Redesigning a nanobody against the sulfurtransferase TusA, one mutant at a time

Our target is TusA, a small bacterial protein that relays sulfur for the modification of transfer RNA. The sequence we use may be only one domain of it. Here is the target: MKKIFEKKRNILDLRGLYCPDVVSSLRKTMRNIKNGDIILVISDDISIKQDIQYFCNFMGHNILDYHDKYIPFRYLLKRGSSTIT

The binder is a nanobody, which reaches its target mainly through three loops, CDR1, CDR2 and CDR3. Here is the starting design: QVQLVESGGGLVQAGGSLRLSCAASGFTVSTQAMYWYRQAPGKEREWVAAIYPRDGSTRYADSVKGRFTISRDNAKNTVYLQMNSLKPEDTAVYYCNVDIIDSDNSEPDYWGQGTQVTVSA

Backbone model:
Amino acid sequence: MKKIFEKKRNILDLRGLYCPDVVSSLRKTMRNIKNGDIILVISDDISIKQDIQYFCNFMGHNILDYHDKYIPFRYLLKRGSSTIT
Amino acid sequence: QVQLVESGGGLVQAGGSLRLSCAASGFTVSTQAMYWYRQAPGKEREWVAAIYPRDGSTRYADSVKGRFTISRDNAKNTVYLQMNSLKPEDTAVYYCNVDIIDSDNSEPDYWGQGTQVTVSA
Repeated sequence: MKKIFEKKRNILDLRGLYCPDVVSSLRKTMRNIKNGDIILVISDDISIKQDIQYFCNFMGHNILDYHDKYIPFRYLLKRGSSTIT
Repeated sequence: QVQLVESGGGLVQAGGSLRLSCAASGFTVSTQAMYWYRQAPGKEREWVAAIYPRDGSTRYADSVKGRFTISRDNAKNTVYLQMNSLKPEDTAVYYCNVDIIDSDNSEPDYWGQGTQVTVSA
């Protein structure tokens, strides 16, 4: 509730997408936001959790929070350094 | 504004079938992920099925896969749940849901009032 005062969040809604559209959408979106920007990634597929973890580790992004008990699953990411592209 | 009205519930014997309807207003069902949930007495609400806007692809909970089918009729702005081979454990109030994501985790989601499905042994 207290976090709703912020409206700078980017949103990537991946619900209903297939691979490779899921992967390409994530890569494109992260490229198009600035270092330090926050993005909310939404998916109904538990398997995307591994993709997000791998992607963030490889690219230097941070997973700030996630909610994966019930669909839609939500992952709050922070864009890190652009030195890893 | 956004409204969801479920209908089609009732009493049915095990092995029977029902079709639930969710009439939507205030938004276009083909542009949103749409969900069915159910809640049995004394249990937590559980997800049942989803239909997605792009190609109308669907997902199902394991407990209903192969027995339930979610669909939509865009002309009527309505989502359906076809329930076949019903079991007593399917007894629940069934809810239609849309989760319209605006900017953060606090944006409103919308629920219908629910329709009771009772499956007798």

Residues are numbered straight along each chain. As for how this design sits, the model cannot place it on TusA with confidence, so we begin without contacts to trust. Every structure and every effect on binding in this talk is computed by a prediction model, not measured in a laboratory. Each mutant is built on the running best, which at first is the starting design.

1. The first mutant carries tyrosine 35 to phenylalanine in CDR1 and arginine 54 to phenylalanine in CDR2. The pair is predicted to be deleterious, so the starting design stays the running best. Neither version has a trustworthy pose, so contacts cannot explain the drop. Chemically, the binder gives up a hydroxyl at 35 and a positive charge at 54, and we cannot tell which loss matters.

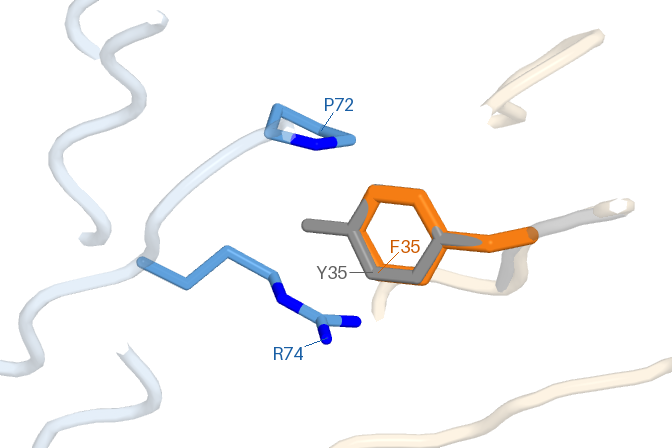
Close-up of tyrosine 35 to phenylalanine, old side chain gray and new one orange, with target residues Pro72 and Arg74 in blue and the old binder laid onto the new pose. In every panel, a dashed line is a polar contact in that particular model; the text follows the consensus of the predictions, so the two can differ.

2. Next comes a single mutation in CDR1, alanine 33 to serine. It is predicted to be neutral, and the running best is unchanged. Serine adds only a small polar hydroxyl. With no reliable pose before or after, the model gives us no contact to discuss.

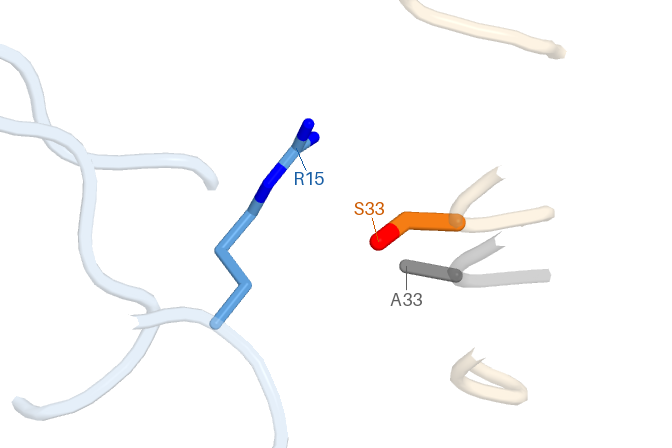
Close-up of alanine 33 to serine, with target residue Arg15.

3. This mutant combines tyrosine 52 to phenylalanine in CDR2 with aspartate 99 to leucine in CDR3. Computed binding barely moves, and neither mutation is kept. One removes a hydroxyl, the other swaps a negative charge for a greasy side chain. The pose is still uncertain, so two opposing effects could be hiding here, or none.

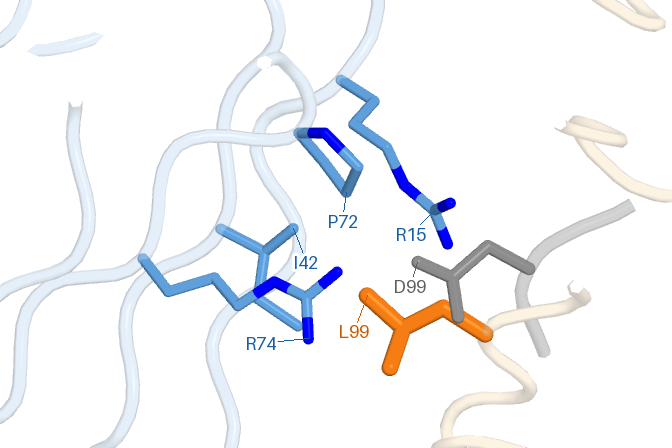
Close-up of aspartate 99 to leucine, with target residues Arg15, Ile42, Pro72 and Arg74.

4. Aspartate 99 to leucine returns, now with proline 108 to glutamate, also in CDR3. The model says this mutant is more likely to bind, and both mutations enter the running best. A usable pose appears too. Leu99 rests against the target's Arg15, Ile42 and Pro72, and its backbone hydrogen-bonds to Arg15. Glu108 only grazes Lys3. A nonpolar side chain plausibly suits Ile42 and Pro72, but the gain belongs to the pair.

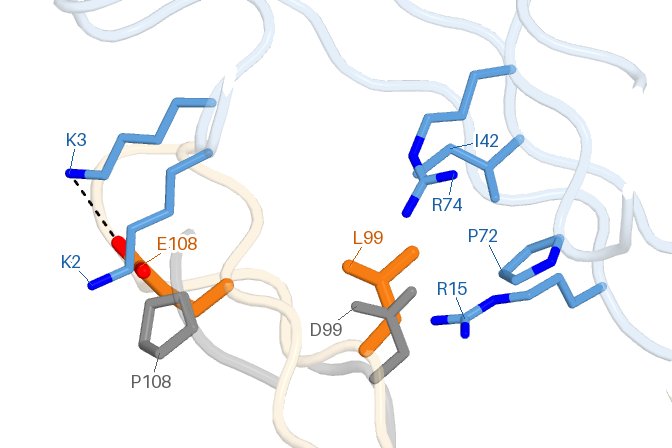
Close-up of aspartate 99 to leucine and proline 108 to glutamate, with target residues Lys2, Lys3, Arg15, Ile42, Pro72 and Arg74.

5. Three mutations arrive together: tyrosine 35 to glutamate, tyrosine 52 to lysine, and leucine 99 to tryptophan. Predicted binding is much weaker, and the running best stands. In it, Tyr35 and Tyr52 both hydrogen-bond to the target's Asp44, and Tyr35 also covers Ile71 and Pro72. The mutant has no dependable pose. Glutamate near Asp44 probably invites repulsion, though the three changes cannot be separated.

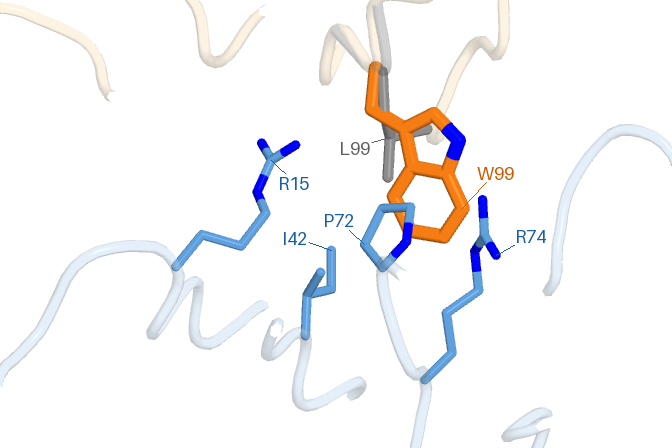
Close-up of leucine 99 to tryptophan, with target residues Arg15, Ile42, Pro72 and Arg74 and the variant laid onto the earlier design's pose.

6. Here tyrosine 35 becomes threonine, while in CDR3 aspartate 104 becomes asparagine and serine 106 becomes proline. The mutant is less likely to bind, by the model, and is set aside. Before, Tyr35 bonds to Arg15 and Asp44 and lies on Ile71 and Pro72; Ser106 touches Lys3, and Asp104 hardly meets Lys8. Afterwards the pose is lost. Threonine is probably too small to replace the tyrosine ring, but the other two changes may contribute.

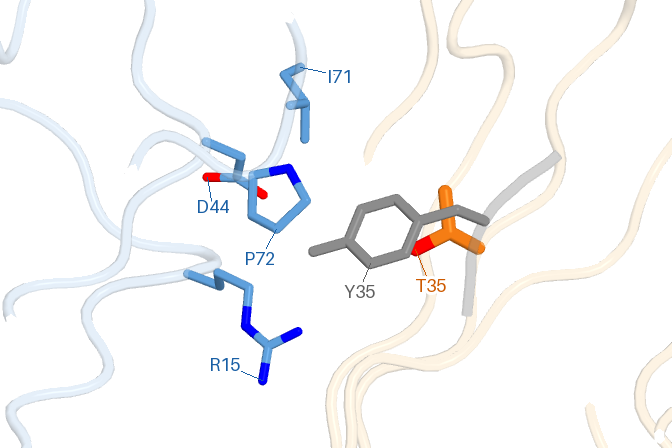
Close-up of tyrosine 35 to threonine, with target residues Arg15, Asp44, Ile71 and Pro72.

7. Now alanine 33 becomes aspartate and aspartate 104 becomes glutamate. The combination is predicted to diminish binding, so nothing carries forward. Asp33 does form a salt bridge with the target's Arg15, yet it also sits close to Asp44, a like charge. Meanwhile Tyr52 loses its contacts with Arg15 and Gly16, and Glu104 finds no steady partner. The repulsion from Asp44 may offset the new salt bridge.

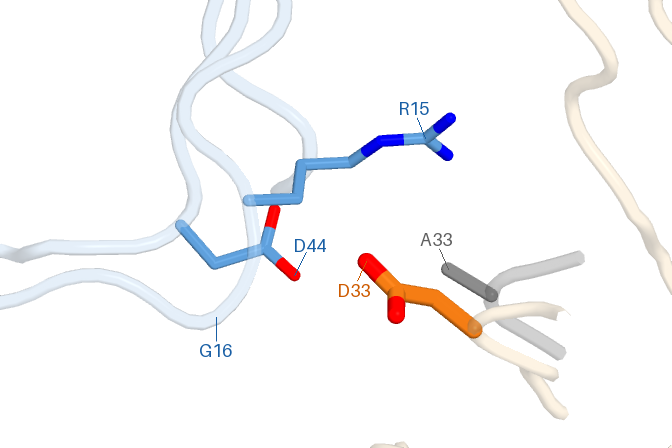
Close-up of alanine 33 to aspartate, with target residues Arg15, Gly16 and Asp44.

8. In CDR3, leucine 99 becomes glycine and asparagine 105 becomes arginine. Predicted binding is weaker, and the running best remains. Gly99 keeps the backbone hydrogen bond to Arg15 but has no side chain to cover Ile42 and Pro72. Asn105 had been bonded to the backbone of Arg9 and resting on Ile11; Arg105 merely brushes that area. Glu107 gains a salt bridge with Arg74, evidently not enough. Lost nonpolar contact at 99 is a likely part of the cost.

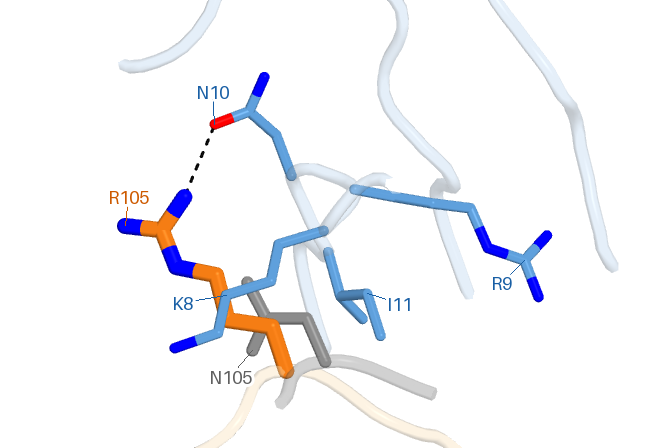
Close-up of asparagine 105 to arginine, with target residues Lys8, Arg9, Asn10 and Ile11.

9. This mutant takes aspartate 55 to tyrosine and arginine 59 to tyrosine in CDR2, plus glutamate 107 to phenylalanine in CDR3. Computed binding goes down sharply, and all three are dropped. Asp55 had no steady contact to lose. Arg59, however, was hydrogen-bonded to the backbone of Asp44, and Glu107 lay against Leu40. No reliable pose survives. Losing arginine's positive charge beside Asp44 may hurt, but the blame cannot be divided.

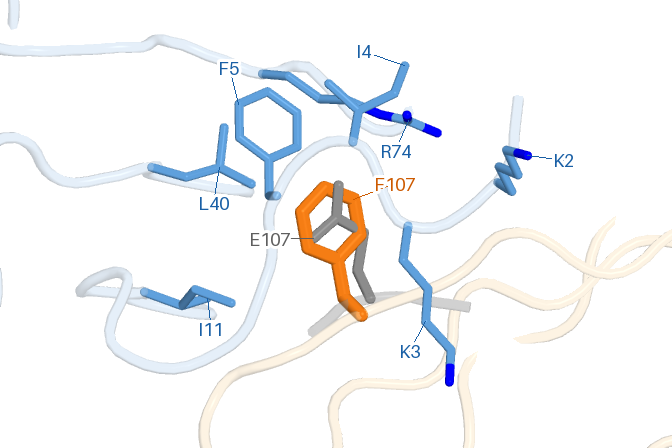
Close-up of glutamate 107 to phenylalanine, with target residues Lys2, Lys3, Ile4, Phe5, Ile11, Leu40 and Arg74.

10. A single mutation follows, serine 106 to glutamine. It is predicted to be beneficial, and it joins the running best. Ser106 touched Lys3; the longer Gln106 lies on Arg9 instead. Around it, Glu107 now meets Arg74 and Trp111 meets Tyr70, while Leu99 gives up its contacts with Arg15. Glutamine's extra reach, without added charge, probably suits this basic patch.

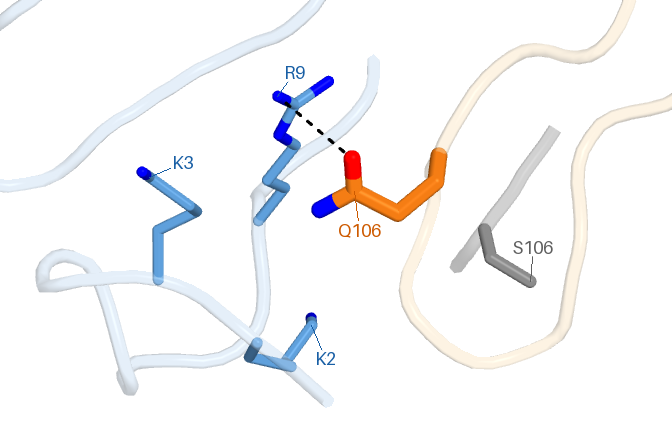
Close-up of serine 106 to glutamine, with target residues Lys2, Lys3 and Arg9.

11. Tyrosine 52 becomes histidine, asparagine 105 becomes aspartate, and glutamine 106 becomes tyrosine. The trio is predicted to be strongly deleterious, so the running best holds. Surprisingly, His52 keeps every contact Tyr52 had, with Arg15, Gly16 and Asp44. The visible losses are in CDR3: Asp105 no longer bonds to the backbone of Arg9, and Tyr106 just skims Ile11. The whole pose also shifts. Weaker CDR3 contacts are the likelier explanation, though not a proven one.

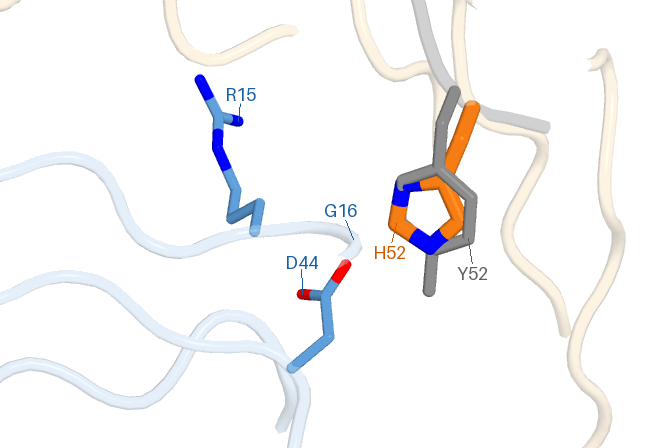
Close-up of tyrosine 52 to histidine, with target residues Arg15, Gly16 and Asp44.

12. Position 52 is tested alone, tyrosine 52 to arginine. By the model, this mutant is far less likely to bind, and tyrosine stays. Arg52 gains a salt bridge with Asp44 but loses the tyrosine's contacts with Arg15 and Gly16. Tyr35 also loses its hold on Asp44. A second positive charge near Arg15 is probably unwelcome, so one salt bridge does not pay for the change.

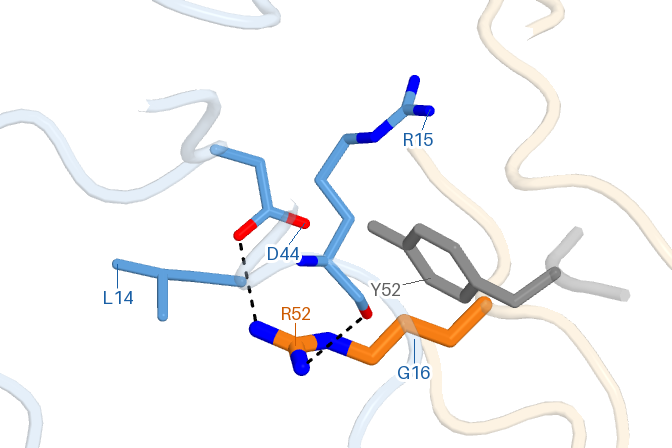
Close-up of tyrosine 52 to arginine, with target residues Leu14, Arg15, Gly16 and Asp44.

13. Tyrosine 35 to arginine comes with serine 103 to asparagine in CDR3. Predicted binding falls heavily, and neither is kept. Ser103 had no steady contact, whereas Tyr35 was bonded to Asp44 and covering Ile71 and Pro72. The mutant has no confident placement. Arginine brings charge but no aromatic ring for the nonpolar pair, which may be why it fails.

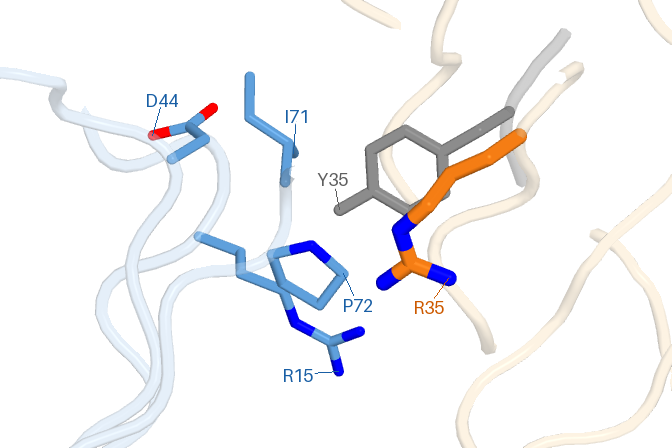
Close-up of tyrosine 35 to arginine, with target residues Arg15, Asp44, Ile71 and Pro72.

14. Leucine 99 to aspartate, on its own, restores the starting residue. It is predicted to be severely deleterious, and leucine remains. Asp99 makes salt bridges with both Arg15 and Arg74, yet the contacts with Ile42 and Pro72 disappear, as do those of Asn105 and Gln106 with Arg9. A charged side chain likely fits poorly against Ile42 and Pro72.

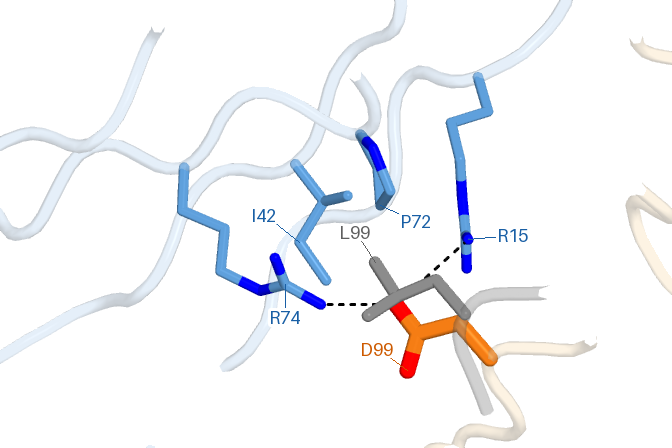
Close-up of leucine 99 to aspartate, with target residues Arg15, Ile42, Pro72 and Arg74.

15. Another single mutation, aspartate 109 to serine, sits late in CDR3. It is predicted to be deleterious, and the running best is unchanged. Asp109 held a salt bridge with the target's Arg74; Ser109 has no steady contact. Tyr37 also leaves Tyr70, and Leu99 leaves Ile42. Serine has no charge to offer Arg74, which probably explains much of the loss.

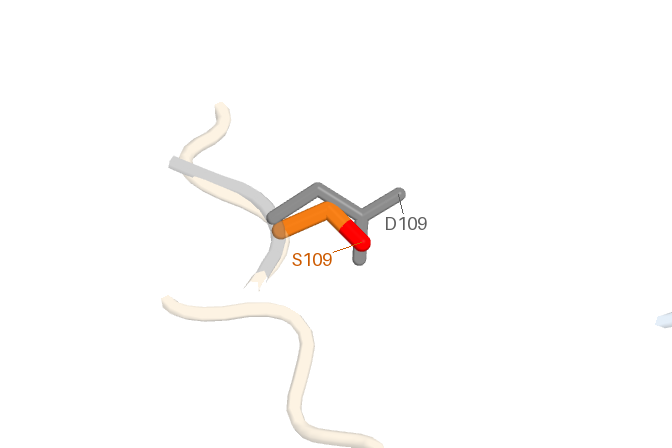
Close-up of aspartate 109 to serine, with the old binder laid onto the new pose and no target residue close enough to be drawn.

16. Alanine 33 to serine comes back, joined by asparagine 97 to leucine and serine 103 to aspartate in CDR3. Together they are predicted to boost binding, and all three are carried forward. Ser33 now rests on Arg15, Leu97 on Tyr70, and Asp103 reaches only the edge of Lys8. Asp109 gains a hydrogen bond to Tyr70, while Arg59 loses its bond to the backbone of Asp44. Leucine against the aromatic Tyr70 is a plausible source of the gain, but no mutant isolates it.

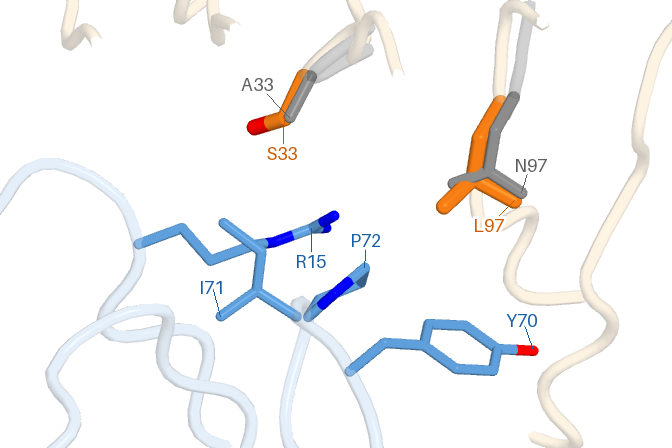
Close-up of asparagine 97 to leucine and alanine 33 to serine, with target residues Arg15, Tyr70, Ile71 and Pro72.

That last mutant is the overall best, with predicted binding far stronger than the starting design's and a moderately confident pose. It carries serine 33, leucine 97, leucine 99, aspartate 103, glutamine 106 and glutamate 108: QVQLVESGGGLVQAGGSLRLSCAASGFTVSTQSMYWYRQAPGKEREWVAAIYPRDGSTRYADSVKGRFTISRDNAKNTVYLQMNSLKPEDTAVYYCLVLIIDDDNQEEDYWGQGTQVTVSA

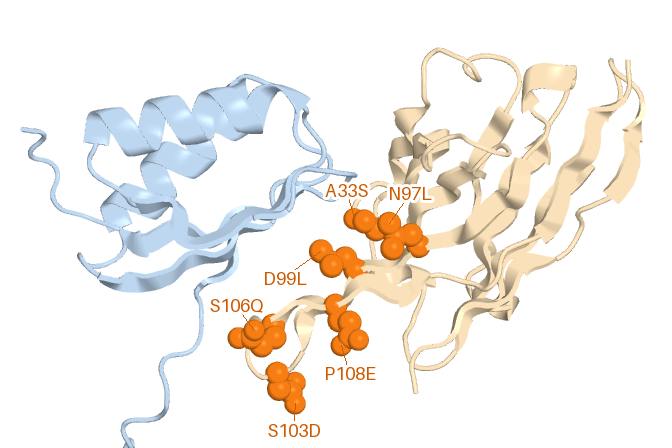
The whole final complex, target pale blue and binder pale orange, with the side chains that differ from the start as orange spheres.

So what does TusA want from a binder? The predictions favor tyrosines at 35 and 52, which share Asp44; Tyr35 also covers Ile71 and Pro72, and Tyr52 reaches Arg15 and Gly16. Arginine at 52 fails by itself, and every replacement tried at 35 comes out worse, though always in company. Position 99 wants a nonpolar, medium-sized side chain against Ile42 and Pro72: aspartate alone is much worse, while glycine and tryptophan fail only within combinations. Near Arg74, the predictions favor a negative charge at 109, and Glu107 appears to help there too. Near Arg9, they favor glutamine at 106 and, less certainly, asparagine at 105. Leucine at 97 and serine at 33 look promising, but their shares of the gain are unknown. Above all, avoid buying a salt bridge at the expense of well-packed neighbors: at 33, 52 and 99, new salt bridges came with weaker predicted binding.